# Mutating an antibody Fv against a molybdopterin synthase subunit

The target is the molybdopterin synthase sulfur carrier subunit of Brettanomyces: MIIISIEYFGPAKRFTNGRSNDDLKFVTSSQIISLQQVLCKLGELYGDAFFQFIIETCGIALNEEYLNVNREIELCDVGKDIPLHNNDGIVIVPPVSSG

The starting Fv, numbered sequentially along its heavy (H:) and light (L:) chains, with unprefixed residues below belonging to the target: VH: QVQLQQSGPELVRPGASVKISCKASGYYFGLRDMNWVKQRPGQGLEWIGWILPYSGKTKYNEKFKGKATLTVDKSSSTAFMQLSSLTSEDSAVYFCATTEDGAMAYWGQGTTVTVSS VL: DIVMTQAAFSNPVTLGTSASISCRSSKSLKNKYGLIQLYWYLQRPGQSPQLLIYRASNRASGVPDRFSGSGSGTDFALRISRVEAEDVGVYYCGQGLEDSDTFGTGTKLELK

Predicted structure:
């Protein structure tokens, strides 16, 4: 079992019914899951509009460091190659002047 | 569970176009790439391309650019592939397959396209 | 493009013995995150392909433990211990590096 913690800031909470965090559980025999699996789960939980908001406007931090990727390409195709381990933390960070 | 149900066999004339479908269920359709794969009789697998249903973004094998066009209808969780300017070389079984962590983990049953004069 | 090379036939095997199927890529399949983008599929006669192994060595769900994958860099192998009649078919290696997919030409497993 892999547990991923997610934090939501600012405008992101509009999509999560005001929730500021989640713990997502993944049943697997593997030692890793992909960021794609987490993004898929967020789309299931909070809908296409939230997924679009993340992909088009947000930064993603993994364990307090921003992912060093080409955002538009990596997030759209993407996360299938970015490994996450049990107890990793993800932060969804909207821009300050999101509208 | 994840299921991919493809449309039925197609018999078409040279020069025509055909559009085949792949209906998905059992997962969040928008966030996994949908791949298409060609297999001629007695031959191996050829990757045609993928589409990410949420954005409509595609990537094609160069061999199939201009031949294949990938689209989706998110409201029905259905992916489509159109093949144009058909020749006998296009007679094959075509599979859809969705990825999980880069692997084509789930496959449709295949759609046979037969191009005959 | 990345070329995936397989022999067309395995050495014929007797039921209950082991088989090994090789695959070679024209370049390293390790991505920038250190994950090997090599996959194994089995296509039984008249069926769709089935994923057996992902990322070179991980068995897909429901795949028996008699299947194992190994290799790194450009040379990869699928090993089948205790071959059963249902293992007859064509084995394809595939790669997913750089968002482009390529299959090997397939190796047919034959019984003596």

All structures and changes in binding are computational predictions, unconfirmed by measurement.

1. Binding-wise, the H:Tyr54→Phe + L:Tyr33→Trp variant is predicted to be essentially unchanged. In CDR-H2, H:Tyr54 lies against helical Phe51 and Gln52, and phenylalanine keeps only the Phe51 contact. In CDR-L1, tryptophan covers the same loop residues as tyrosine: Asp81, Ile82 and Pro83. Both sites appear to tolerate another aromatic ring, and the starting design remains the parent sequence.

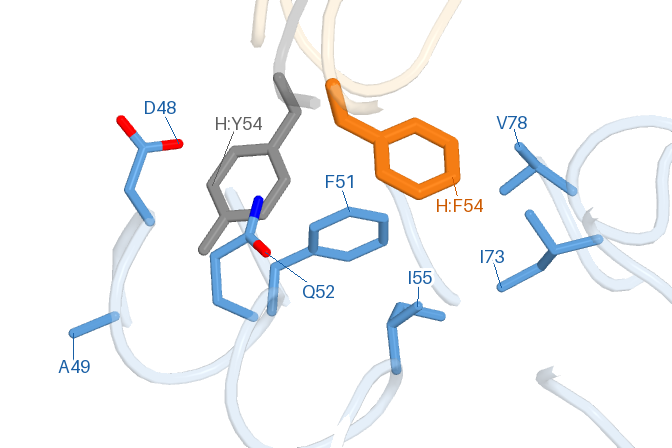
H:Tyr54→Phe near target Phe51, Gln52 and Ile55, with the old side chain gray, the new one orange and target residues blue. Only one of the repeated predictions is pictured each time, with dashes for its possible hydrogen bonds; the discussion ignores those that don't recur across predictions.

2. As a result of H:Tyr54→Ala, predicted affinity decreases. The variant cannot be placed confidently on the target, but a methyl group probably falls short of Phe51 and Gln52, which the ring reached. The mutation is dropped.

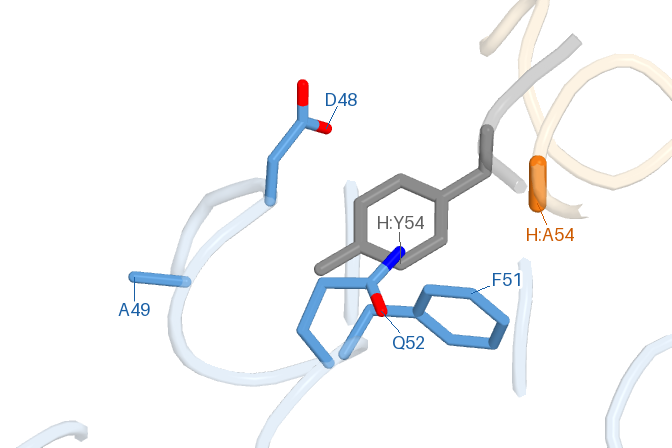
H:Tyr54→Ala near target Asp48, Phe51 and Gln52.

3. For H:Tyr28→Phe + H:Asp101→Asn, the computed change in binding is a decrease, with no reliable pose. In the parent, H:Tyr28 (CDR-H1) rests on Gly43, Glu44 and Asp48 and hydrogen-bonds to Asp48, while H:Asp101 (CDR-H3) bonds to Ser34 and touches Gln37. The pair removes a hydroxyl and a charge, whose effects cannot be separated. Neither is kept.

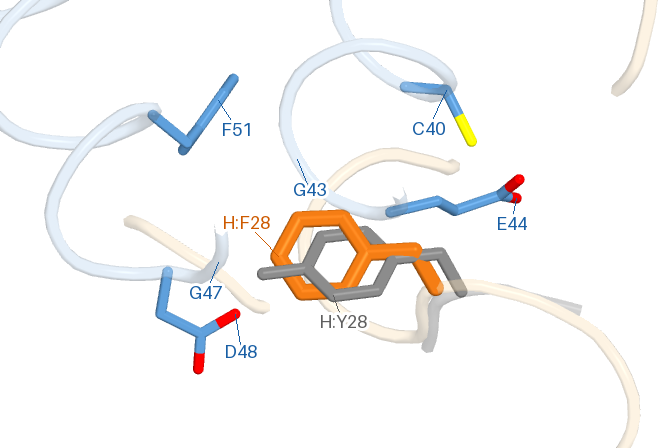
H:Tyr28→Phe near target Gly43, Glu44 and Asp48.

4. If L:Tyr54→Phe is applied, binding is expected to go up. This framework tyrosine only grazes Ser30, whereas phenylalanine settles against it. H:Leu31 also gains contact with Gln36, and H:Tyr54 with Cys76. Removing a hydroxyl that is costly to desolvate may let the Fv sit closer. This variant becomes the parent sequence.

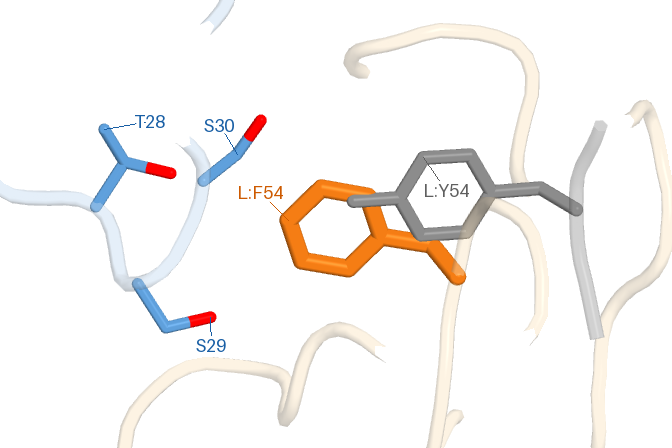
L:Tyr54→Phe near target Thr28, Ser29 and Ser30.

5. This round models L:Arg55→Pro + L:Arg59→Thr, which appears to impair binding severely and leaves the pose uncertain. Both arginines belong to CDR-L2: L:Arg55 hydrogen-bonds to Ser30 and leans on Ile32, and L:Arg59 makes a backbone hydrogen bond with Ser29. The shorter replacements may lose hold of this target loop, and proline could also distort the CDR. Both are discarded.

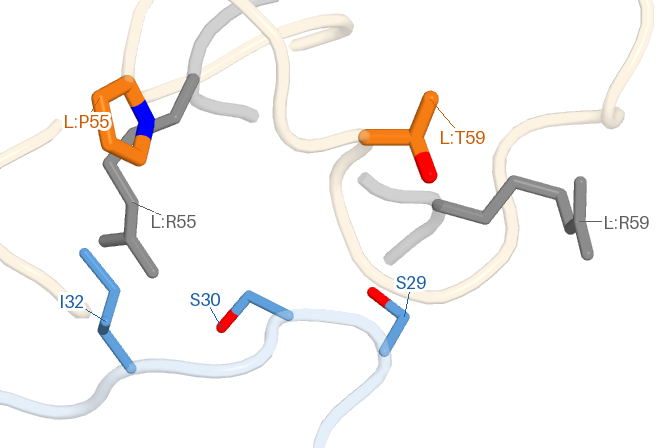
L:Arg55→Pro + L:Arg59→Thr near target Ser29, Ser30 and Ile32.

6. H:Asp101→Trp + L:Arg55→Val is estimated to diminish binding, and no dependable complex emerges. Tryptophan puts a bulky ring where aspartate meets polar Gln37, and valine cannot reproduce the arginine's side-chain hydrogen bonding near Ser30. Either could be responsible, and the parent stands.

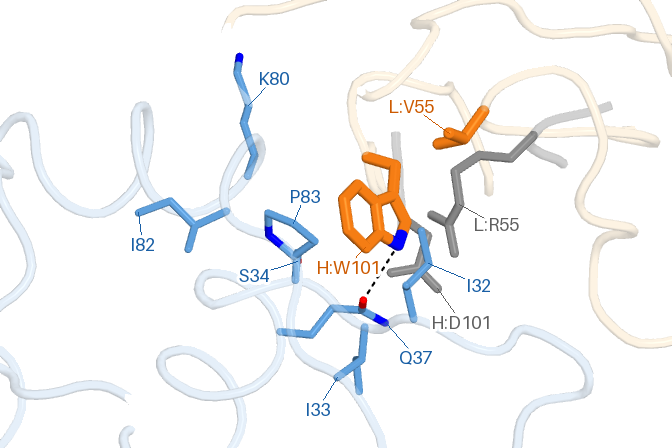
H:Asp101→Trp + L:Arg55→Val near target Ile32, Ser34 and Gln37.

7. In predicted binding, the H:Tyr28→Phe + H:Leu31→Gly + H:Tyr54→Arg + H:Ser55→Asn variant is greatly improved. H:Phe28 still covers Cys40, Gly43, Asp48 and Phe51, without the tyrosine's hydrogen bonds. H:Gly31 gives up leucine's packing but retains a backbone bond with Gln36. H:Arg54 only brushes the surface around Phe51 and Cys76, and H:55 has no lasting contact before or after. H:Asp33 now meets Asp77, while salt bridges to Asp77 and Lys80 disappear. These contacts do not explain the gain, and no single mutation can be credited. All four enter the parent sequence.

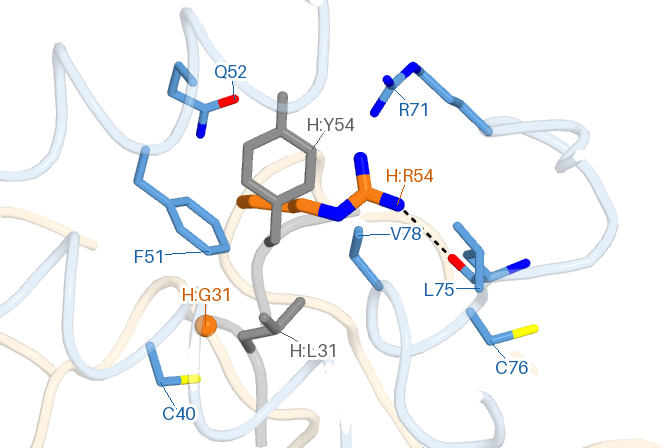
H:Tyr54→Arg + H:Leu31→Gly near target Cys40, Phe51, Gln52 and Cys76.

8. With H:Gly30→Leu, predicted affinity holds about level. Glycine in this CDR-H1 position scarcely reaches Phe51, whereas leucine lies against both Phe51 and Asp48, and H:Phe28 gains contact with Glu44. The salt bridge from H:Lys74 to Asp48 is lost, perhaps cancelling the added packing. The parent is retained.

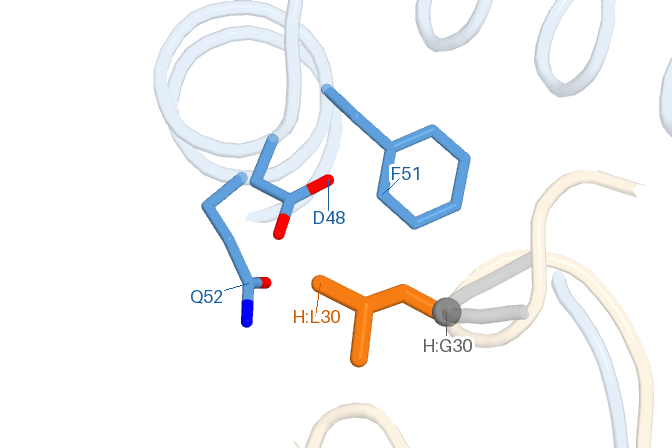
H:Gly30→Leu near target Asp48, Phe51 and Gln52.

9. The computed effect of H:Asp101→Tyr is a decrease in binding. Aspartate hydrogen-bonds to Gln37 and to both the backbone and side chain of Ser34. Tyrosine merely rests against Gln37, and neighbouring H:Glu100 loses its contact there. A compact carboxylate seems to suit these hydrogen-bond donors, consistent with the asparagine and tryptophan variants, so aspartate stays.

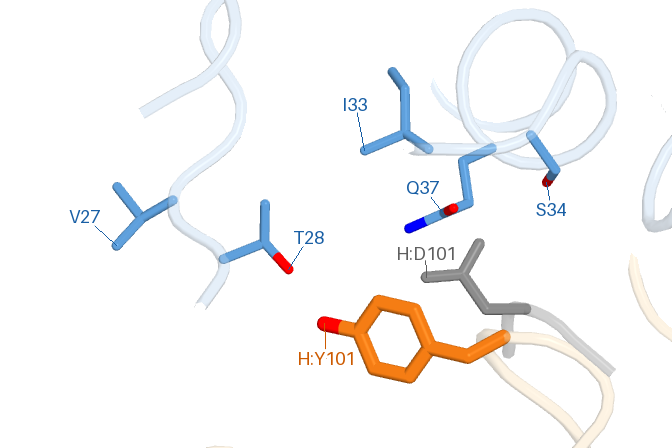
H:Asp101→Tyr near target Ile33, Ser34 and Gln37.

10. If H:Tyr27→Phe + H:Phe28→Gly + L:Asn58→Tyr + L:Asp99→Glu is introduced, binding is expected to fall steeply, with no trustworthy pose. H:Tyr27 hardly reaches Glu44, L:Asn58 contacts Ser30, and L:Asp99 (CDR-L3) pairs with Lys80. Removing the H:Phe28 ring from Cys40, Gly43, Asp48 and Phe51 is a plausible cause, but it is not isolated. None is carried forward.

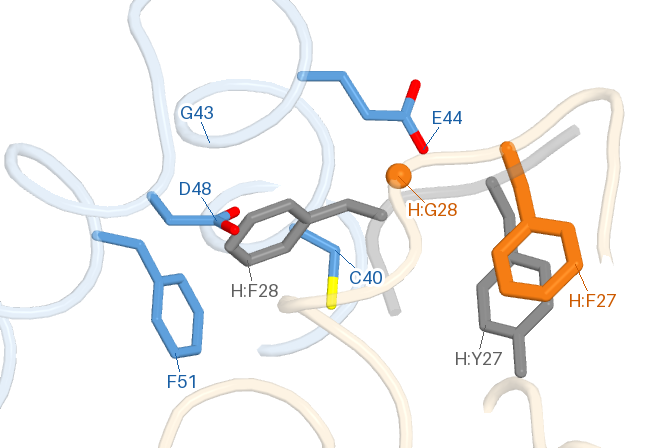
H:Phe28→Gly + H:Tyr27→Phe near target Cys40, Gly43, Glu44, Asp48 and Phe51.

11. Modelled next is H:Gly30→Leu + H:Asp33→Tyr, which appears to enhance binding. Leucine again covers Asp48 and Phe51. In CDR-H1, H:Asp33 sat beside the like-charged Asp77; tyrosine removes that repulsion, hydrogen-bonds to the Asp77 backbone and lies against Lys80. H:Arg54 also gains hydrogen bonds to Gln52. Since leucine alone made little difference, tyrosine probably drives the gain, though it may depend on its partner. Both join the parent sequence.

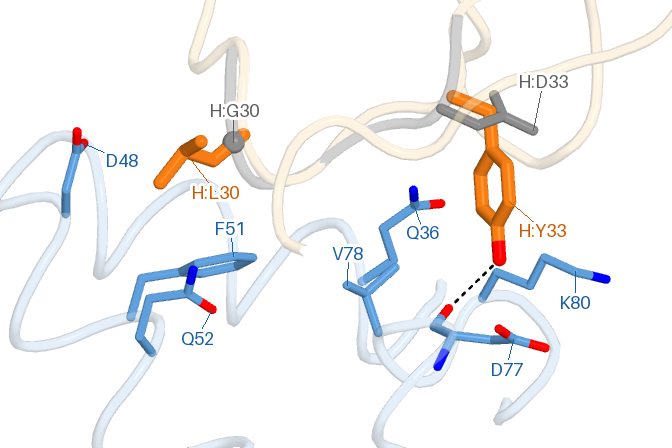
H:Asp33→Tyr + H:Gly30→Leu near target Asp48, Phe51, Asp77 and Lys80.

12. H:Arg54→Met + L:Gln37→Asn is estimated to diminish binding sharply. In this parent, H:Arg54 lies across Phe51, Ile55 and Val78, forms a salt bridge with Glu56, and hydrogen-bonds to Gln52 and the Cys76 backbone. Methionine keeps some packing but none of the polar bonds. L:37 only skims Asp81 in either form, so losing the arginine is the likelier cause. Both are rejected.

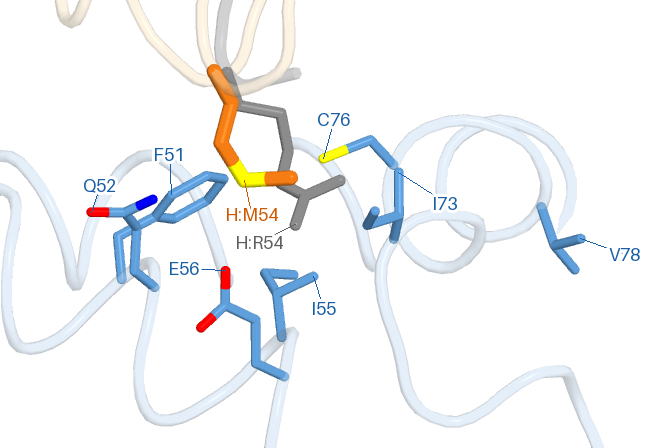
H:Arg54→Met near target Phe51, Gln52, Ile55, Glu56 and Cys76.

13. As for computed binding, the L:Lys32→Ile + L:Phe54→Tyr variant is strongly impaired. Isoleucine forfeits the CDR-L1 lysine's salt bridge with Glu74 and finds no stable contact, and L:Tyr33 loses its bond to Glu74. The restored L:Tyr54 still touches Ser30, but L:Asn58 no longer does, and L:Arg55 releases the Ile32 backbone. Given round 4, both mutations may contribute. The parent stands.

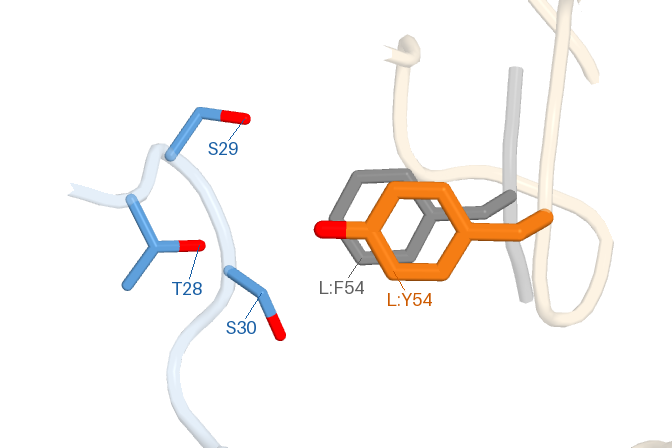
L:Phe54→Tyr near target Thr28, Ser29 and Ser30.

14. Following L:Asn31→Met + L:Tyr33→His, predicted affinity decreases greatly, and the pose is unresolved. L:Asn31 makes only a glancing contact with Asp81, whereas L:Tyr33 spans Asp81, Ile82 and Pro83 and hydrogen-bonds to Glu74. The smaller, more polar histidine may cover this loop poorly, although methionine cannot be excluded as a cause. Neither is adopted.

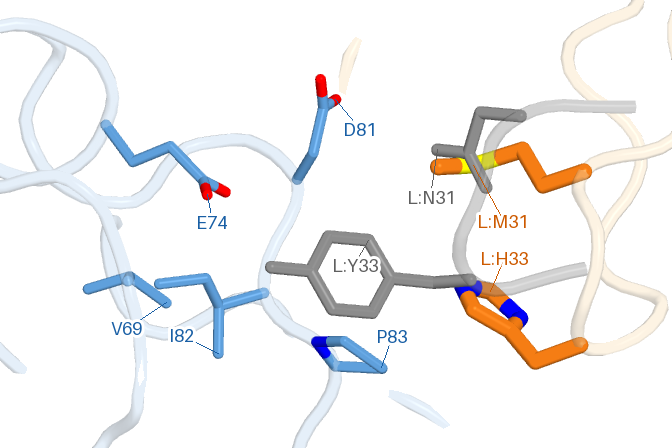
L:Tyr33→His + L:Asn31→Met, laid onto the earlier design's pose, near target Glu74, Asp81, Ile82 and Pro83.

15. For H:Tyr33→Asn + L:Tyr33→Ser, the predicted change is a decrease in binding. H:Asn33 bonds to Asp77 but leaves Lys80. L:Ser33 bonds to the Asp81 backbone and touches Pro83, giving up Ile82 and Glu74. H:Arg54 also loses its Glu56 salt bridge. The new hydrogen bonds apparently fail to compensate for the two rings, and both tyrosines are retained.

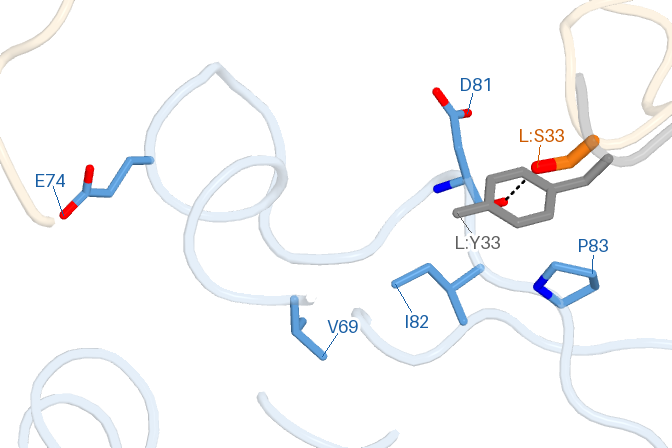
L:Tyr33→Ser near target Glu74, Asp81, Ile82 and Pro83.

The best design is that of round 11, which has a confidently modelled interface and is predicted to bind far better than the start. It carries H:Tyr28→Phe + H:Gly30→Leu + H:Leu31→Gly + H:Asp33→Tyr + H:Tyr54→Arg + H:Ser55→Asn + L:Tyr54→Phe.

Its sequence is: VH: QVQLQQSGPELVRPGASVKISCKASGYFFLGRYMNWVKQRPGQGLEWIGWILPRNGKTKYNEKFKGKATLTVDKSSSTAFMQLSSLTSEDSAVYFCATTEDGAMAYWGQGTTVTVSS VL: DIVMTQAAFSNPVTLGTSASISCRSSKSLKNKYGLIQLYWYLQRPGQSPQLLIFRASNRASGVPDRFSGSGSGTDFALRISRVEAEDVGVYYCGQGLEDSDTFGTGTKLELK

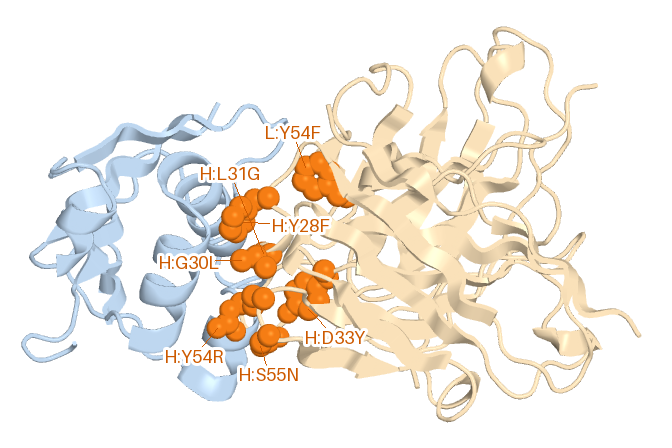
The final complex, with the target pale blue, the binder pale orange and side chains that differ from the start as orange spheres.

On the target's helical surface around Phe51, the predictions favor an aromatic ring at H:28 and a long side chain at H:54, where arginine combines packing with bonds to Gln52 and Glu56. Near Ser34 and Gln37 they favor aspartate at H:101, and beside Asp77 and Lys80, tyrosine at H:33. In the light chain they favor a large aromatic at L:33 over Asp81 to Pro83, lysine at L:32 facing Glu74, and phenylalanine at L:54 with arginine at L:55 against the Ser30 loop.

Many of these preferences are inferred from combined mutations. With that limit, the predictions argue against shrinking the interface rings, placing bulk at H:101, setting an acidic H:33 beside Asp77, or exchanging the bonded arginines and lysine for nonpolar residues.